User: The target is a DUF1987 domain-containing protein from Bacteroidota: MSDLKTSEKLVIEPTFTTPEIIFDPSNNRFFIGGNSYPENSLKFYSPVLAWLEQFVQRHTPRPEPLVLEVKLEYFNTSTAKVLLDLFRHFEALHEKGQPVQIRWVYLQEDTEMEDAGLDYQAAVKVPFELVPINDPEA

The starting binder is a nanobody: QVQLQESGGGLVQAGGSLRLSCKASGITVSDYYMTWYRQAPGKERELVALIGRLGRTNTVDSVKGRFTISRDNVQNTVYLEMNNLKPEDTAVYYCNAERNGREVQYWGQGTQVTVSS

Here is the predicted structure of the unmutated complex.
């Protein structure tokens, strides 16, 4: 049974192939981290996108910014396409009047992750900040 | 021209060990996410282990503690050390190279691992 209540948080524990996801509106925490190379990206991300769609529909904008932190070490091609769809839900929040920012957190020496972040920054219509770090535990 | 050449497969008794190698040419393995997949007859190809560009490794739960992926950047080679092999590990093992979100992947031809009981 997949009866999801949007006032509740979405928490997915990380696995070898799938990221940790924390969408917690009560604590204003939105986080995706770890690795994303699921065998079936639509199957893994379908409930995440469904949660976001309901959240966007029911959310009443507040003055505090809603910040999505994305801290992925690796993601595959199918995840790349799904991430754009995921970001579009945050764009929909922004269009409703909710201040939104996306933070793309990556290791400073990881030029491939930096390039991916630049591509998303150019593609999305909300503030998108590239955040290089020195220590993966930071 | 990019090539991934797997080697080290063979027939081994249960409980035994093998080390698979994936020698790359045309790419530098440390610029890629290097992955071992396996495919048993009649089953879908499944991911076994990967090593990221910065050296972090991950292995699936079914082989955790028995299989170790590693990389030698000087030899431009990725390894899969397989210990305590079981008949269910019998499969063709494939090496794969991919970059974040890019559409191009490179695959090796595969090497057969057969574990007899």
């Amino acid at each position: 049974m997949s009866d999801l209540k949007t006032s509740e948080k979405l928490v997915i524990e990380p696995t070898f192939t799938t990221p940790e996801i924390i969408f917690d509106p009560s604590n204003n925490r939105f986080f995706i981290g770890g690795n994303s190379y699921p065998e079936n990206s639509l199957k893994f991300y379908s409930p995440v996108l469904a949660w976001l769609e309901q959240f966007v529909q029911r959310h009443t904008p507040r003055p505090e910014p809603l910040v999505l932190e994305v801290k992925l070490e690796y993601f595959n091609t199918s995840t790349a396409k799904v991430l754009l769809d995921l970001f579009r839900h945050f764009e929909a929040l922004h269009e409703k009047g909710q201040p939104v920012q996306i933070r793309w957190v990556y290791l400073q020496e990881d030029t491939e992750m930096e390039d991916a972040g630049l591509d998303y920054q150019a593609a999305v219509k909300v503030p998108f900040e590239l955040v290089p770090i020195n220590d993966p535990e930071a | 021209q990019v090539q991934l050449q797997e080697s080290g497969g063979g027939l081994v008794q249960a409980g035994g060990s093998l080390r698979l190698s994936c020698k790359a040419s045309g790419i530098t393995v440390s610029d890629y996410y290097m992955t071992w997949y396996r495919q048993a007859p009649g089953k879908e190809r499944e991911l076994v282990a990967l090593i990221g560009r910065l050296g972090r490794t991950n292995t699936v739960d079914s082989v955790k503690g028995r299989f170790t992926i590693s990389r030698d950047n000087v030899q431009n080679t990725v390894y899969l050390e397989m210990n305590n092999l079981k008949p269910e590990d019998t499969a063709v093992y494939y090496c794969n190279a991919e970059r974040n979100g890019r559409e191009v992947q490179y695959w090796g031809q595969g090497t057969q691992v057969t574990v007899s009981s």

Where does it sit?

Model: It covers target loops bearing Phe16, Tyr37 and Glu73 through Asn76, the helix at Thr77, and an acidic stretch around Glu112. All structures and changes in binding here are predicted rather than measured. Numbering is sequential along each chain, and residues are the binder's unless assigned to the target.

User: Is the glutamate 98 to proline variant a stronger or weaker binder than the start?

Model: Weaker, by prediction. Glu98 in CDR3 hydrogen-bonds to target Tyr74 and Thr77 and rests against target Asn76. Proline cannot make those side-chain bonds and constrains the backbone, which may be why no reliable complex emerges.

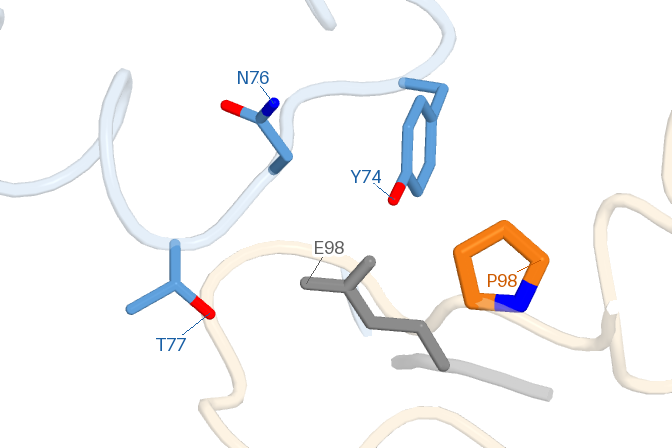
Glutamate 98 to proline, old side chain gray and new orange, with target Tyr74, Asn76 and Thr77 in blue. Dashes in these pictures mark polar contacts in a single prediction; some don't hold up in repeat predictions, and the text doesn't count them.

User: Does binding get worse or better with aspartate 31 to leucine?

Model: Worse, the prediction says. Asp31 in CDR1 has no steady target partner and the variant's placement is uncertain, so contacts do not explain this.

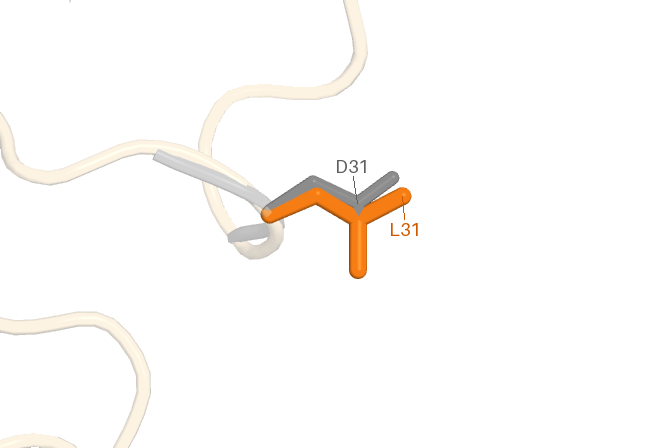
Aspartate 31 to leucine, overlaid on the earlier pose, with no target residue nearby.

User: Is arginine 56 to histidine a gain or a loss?

Model: A predicted loss. Arg56 in CDR2 lies against target Glu73 and forms a salt bridge with it. Histidine, shorter and mostly neutral, probably cannot keep that pairing.

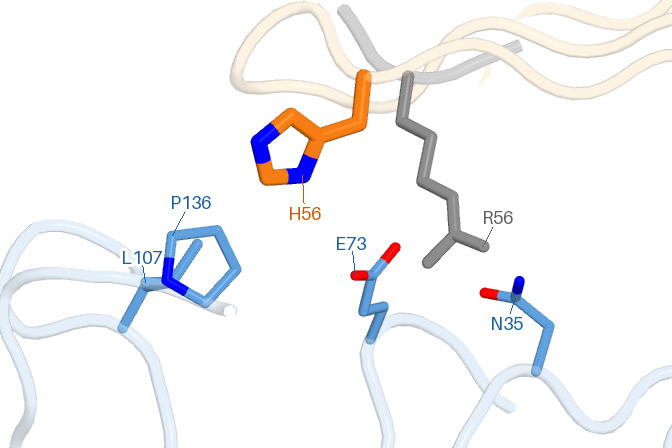
Arginine 56 to histidine, near target Asn35, Glu73 and Leu107.

User: If we swap glutamate 98 to leucine, do we lose affinity?

Model: Yes, computed affinity falls. Leucine lacks proline's backbone constraint, so the likely shared problem is losing the hydrogen bonds to target Tyr74 and Thr77.

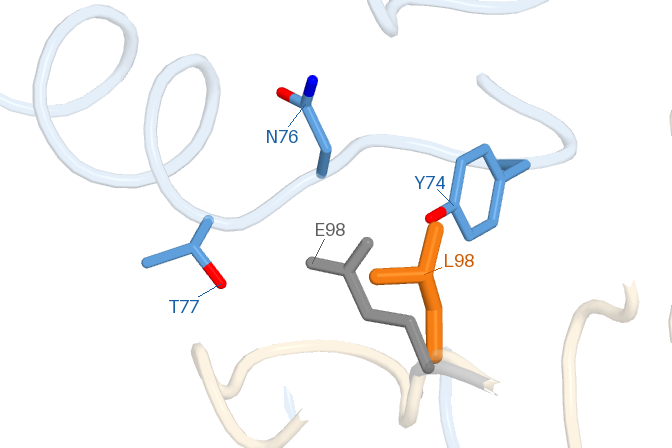
Glutamate 98 to leucine, overlaid on the earlier pose, with target Tyr74, Asn76 and Thr77.

User: Does leucine 50 to glutamate strengthen or weaken the complex?

Model: It weakens the modelled complex. Leu50 in CDR2 sits against the ring of target Tyr37, where burying a charge is probably costly.

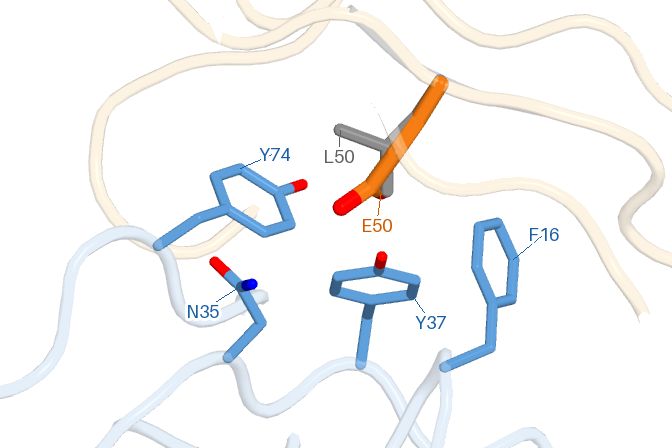
Leucine 50 to glutamate, overlaid on the earlier pose, with target Phe16, Tyr37 and Tyr74.

User: Which way does binding move with tyrosine 33 to leucine, asparagine 58 to arginine and glycine 101 to arginine together?

Model: Upward, by prediction, and this becomes the baseline. In CDR1, Leu33 gives up tyrosine's hydrogen bond to the target's Glu73 backbone, keeps touching target Tyr74 and adds target Tyr37. In CDR2, Arg58 retains asparagine's contact with target Phe16, adds a hydrogen bond to its backbone and reaches target Asn35. In CDR3, Arg101 trades glycine's backbone bond with target Phe75 for contact with the target's Glu112 and Asp115 and a salt bridge to its Asp119, plausibly a good match for that acidic helix.

Meanwhile, Leu47 leaves target Tyr37, and Glu98 loses its bond to target Tyr74. This round cannot credit any one swap.

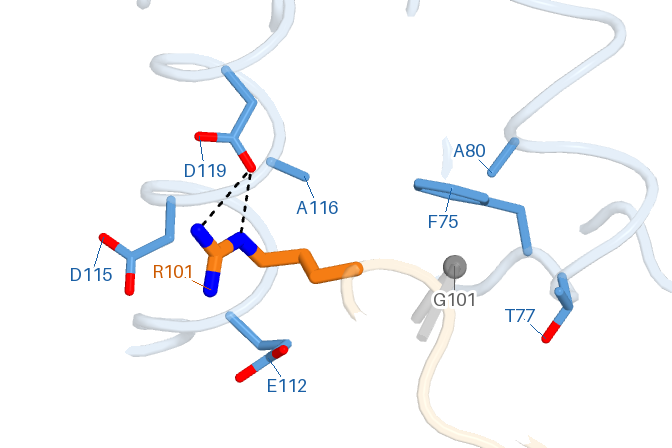
Glycine 101 to arginine, with target Glu112, Asp115 and Asp119.

User: Is glutamate 98 to proline stronger or weaker than this baseline?

Model: Weaker, as computed. Here Glu98 merely leans on target Asn76, so lost hydrogen bonds may not be the whole story. Proline could also distort CDR3.

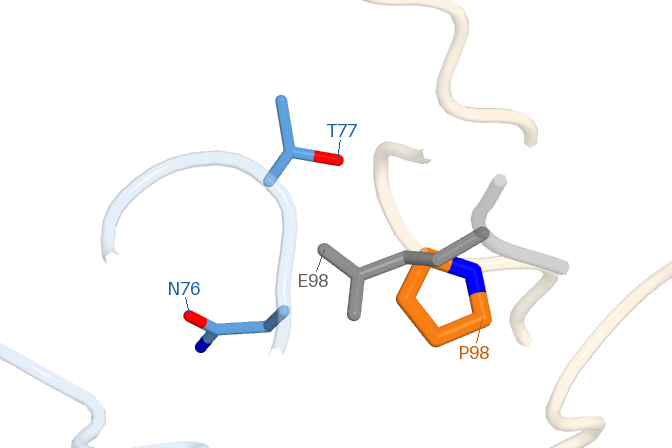
Glutamate 98 to proline, overlaid on the earlier pose, with target Asn76 and Thr77.

User: Is binding worse or better with glycine 52 to aspartate, leucine 54 to valine and threonine 59 to serine?

Model: It is expected to be worse. In CDR2, Gly52 grazes target Tyr74, Leu54 lies against target Glu109 and Asp110, and Thr59 brushes target Phe16. The variant has no dependable placement. Aspartate may be repelled by the acidic surface and valine may fall short, but their effects cannot be separated.

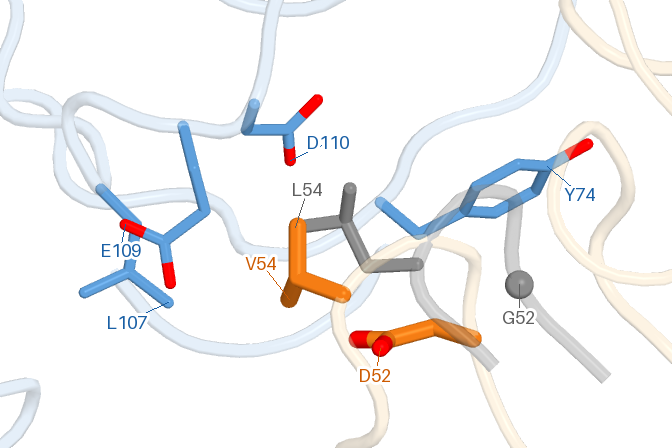
Leucine 54 to valine and glycine 52 to aspartate, with target Tyr74, Leu107, Glu109 and Asp110.

User: Is glycine 52 to leucine alone a gain or a loss?

Model: A predicted gain, and it joins the baseline. Where glycine hardly reaches target Tyr74, leucine nestles against both that ring and target Glu73, apparently filling a gap. Leu54 also picks up target Leu107, and Asn100 shifts its packing from target Phe75 to Tyr74. Arg58 lets go of target Asn35, and Glu98 of target Asn76.

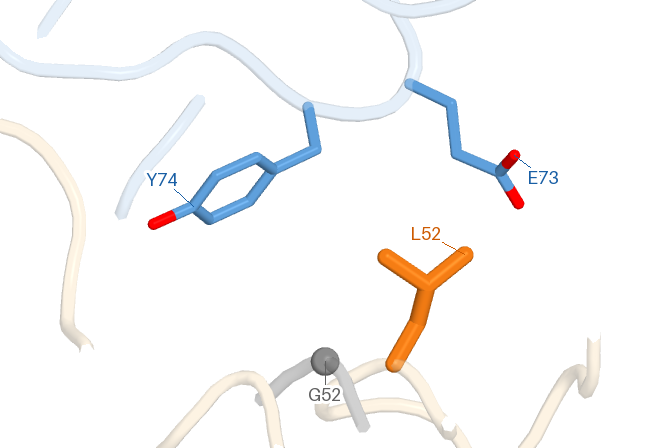
Glycine 52 to leucine, with target Glu73 and Tyr74.

User: If we now swap glutamate 98 to proline, do we lose affinity?

Model: Yes, predicted affinity falls steeply. In this baseline Glu98 again hydrogen-bonds to target Tyr74, which proline's side chain cannot do.

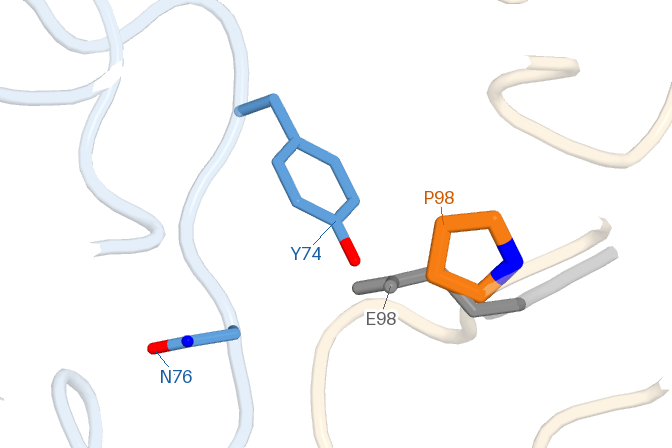
Glutamate 98 to proline, with target Tyr74 and Asn76.

User: Do leucine 33 to alanine, leucine 54 to phenylalanine and glutamate 98 to proline strengthen or weaken the complex?

Model: They are predicted to weaken it greatly. Leu33 and Glu98 both engage target Tyr74, while Leu54 fits against target Leu107, Glu109 and Asp110. Proline alone already costs heavily, so this round says little about the other two swaps.

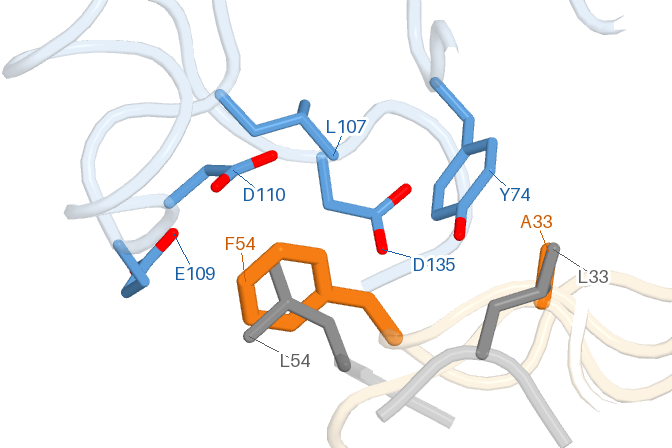
Leucine 54 to phenylalanine and leucine 33 to alanine, with target Tyr74, Leu107, Glu109 and Asp110.

User: Which way does binding move with aspartate 31 to glutamate, arginine 53 to lysine and arginine 101 to aspartate?

Model: Sharply downward, as modelled. Asp31 only skims target Glu112. Arg53 in CDR2 touches target Tyr74 and Glu112 and forms a salt bridge with target Asp110, while Arg101 pairs with target Asp119. Facing that acid with another is a plausible cause, though no swap is isolated.

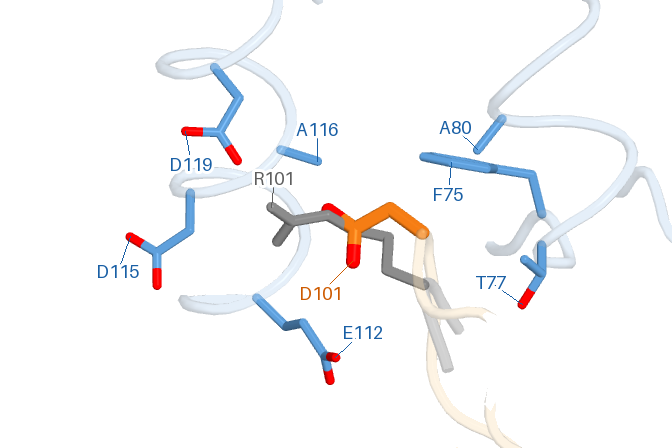
Arginine 101 to aspartate, with target Glu112, Asp115 and Asp119.

User: Is arginine 58 to leucine stronger or weaker than the baseline?

Model: Far weaker, by prediction. Arg58 lies along target Phe16 and hydrogen-bonds to its backbone and to target Tyr37. Leucine could offer packing but neither bond.

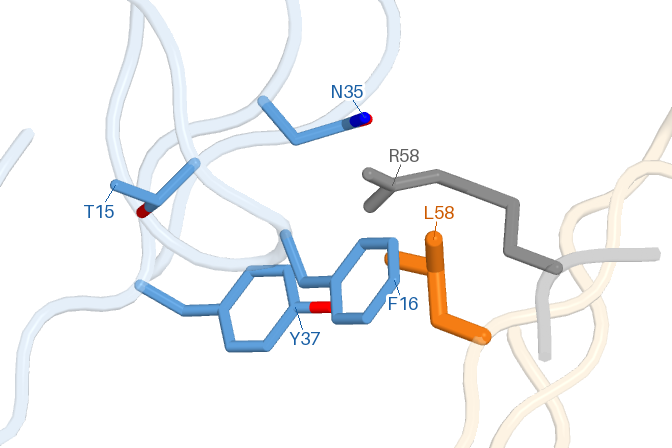
Arginine 58 to leucine, with target Phe16, Asn35 and Tyr37.

User: Is binding worse or better with leucine 33 to alanine, leucine 54 to valine and arginine 101 to glycine?

Model: Much worse, as computed. All three shorten side chains, presumably thinning contact with target Tyr74 at position 33 and the target's Leu107 patch at 54, and removing the salt bridge to target Asp119. Each swap's share is unknown.

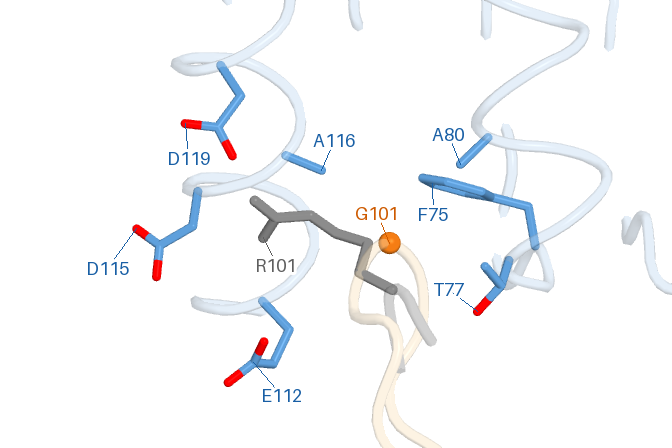
Arginine 101 to glycine, with target Ala80, Ala116 and Asp119.

User: Is arginine 58 to glutamate a gain or a loss?

Model: A large predicted loss. Glutamate is polar but cannot donate a hydrogen bond to the target's Phe16 backbone as arginine can, which suggests polarity alone is not enough.

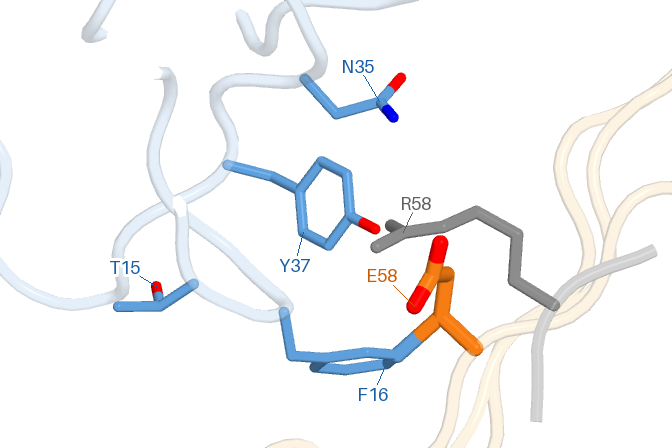
Arginine 58 to glutamate, with target Phe16, Asn35 and Tyr37.

User: If we return arginine 58 to asparagine, do we lose affinity?

Model: Yes, modelled affinity drops sharply. Asn58 still touches target Phe16 but makes neither of arginine's hydrogen bonds, and Leu50 slips off target Tyr37. New bonds from the binder's Tyr37 and Glu98 to target Tyr37, and a salt bridge from Arg56 to target Glu137, do not compensate. Position 58 seems to need reach as well as hydrogen-bond donors.

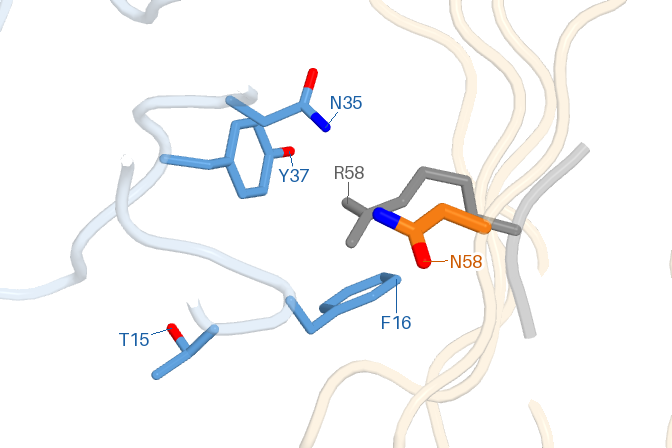
Arginine 58 to asparagine, with target Phe16, Asn35 and Tyr37.

User: On this baseline, does aspartate 31 to leucine strengthen or weaken the complex?

Model: It strengthens the predicted complex and is kept. Asp31 just grazes target Glu112, Leu31 has no steady partner, and Glu103 loses contact with target Thr77, so contacts do not explain the gain. The same swap hurts the starting design, so its effect appears to depend on the other changes.

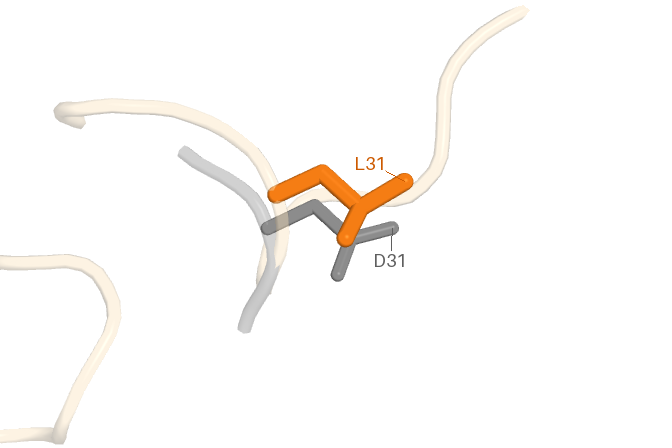
Aspartate 31 to leucine, with no target residue nearby.

User: With Leu31 in place, which way does glutamate 98 to proline move binding?

Model: Far downward, by prediction. Glu98 both touches and hydrogen-bonds to target Tyr74, and with proline no convincing bound arrangement appears.

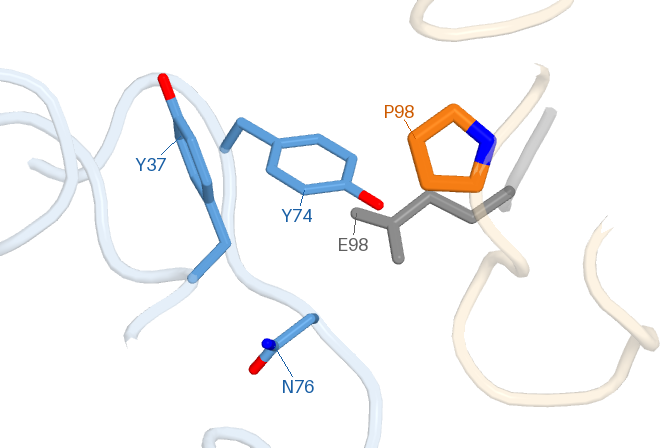
Glutamate 98 to proline, with target Tyr37, Tyr74 and Asn76.

User: Which design comes out best?

Model: This one: QVQLQESGGGLVQAGGSLRLSCKASGITVSLYLMTWYRQAPGKERELVALILRLGRTRTVDSVKGRFTISRDNVQNTVYLEMNNLKPEDTAVYYCNAERNRREVQYWGQGTQVTVSS

It carries aspartate 31 to leucine, tyrosine 33 to leucine, glycine 52 to leucine, asparagine 58 to arginine and glycine 101 to arginine. Its predicted binding is far better than the start's, with moderate confidence in the interface.

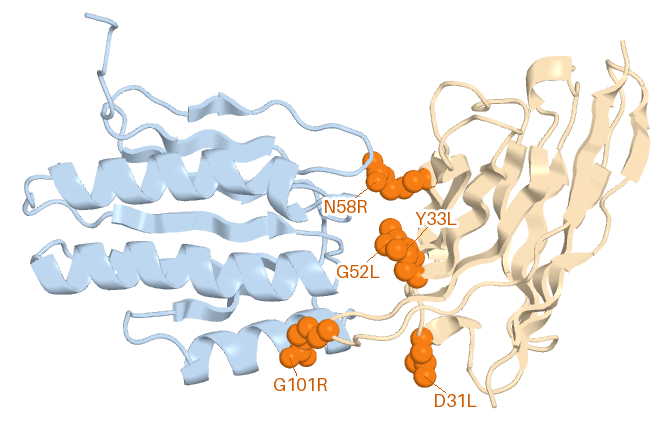
The whole complex, target pale blue and binder pale orange, with changed side chains as orange spheres.

User: What does this target want from a binder?

Model: The predictions favor leucines against the target's aromatic residues, with Leu50 on its Tyr37 and Leu52 on its Tyr74. They also favor specific polar partners: Arg58 for the target's Phe16 backbone and Tyr37, Glu98 for its Tyr74, and Arg56 for its Glu73.

Leu33 and Leu54 add packing, and Arg53 and Arg101 pair with target Asp110 and Asp119, though these positions change only in combined swaps. Arg99 pairs with target Glu112 but is untested. Leu31 helps only in the later background.

The predictions disfavor proline or leucine at 98, glutamate at 50, histidine at 56, and leucine, glutamate or asparagine at 58. More tentatively, they argue against acids at 52 or 101 and smaller side chains at 33 or 54.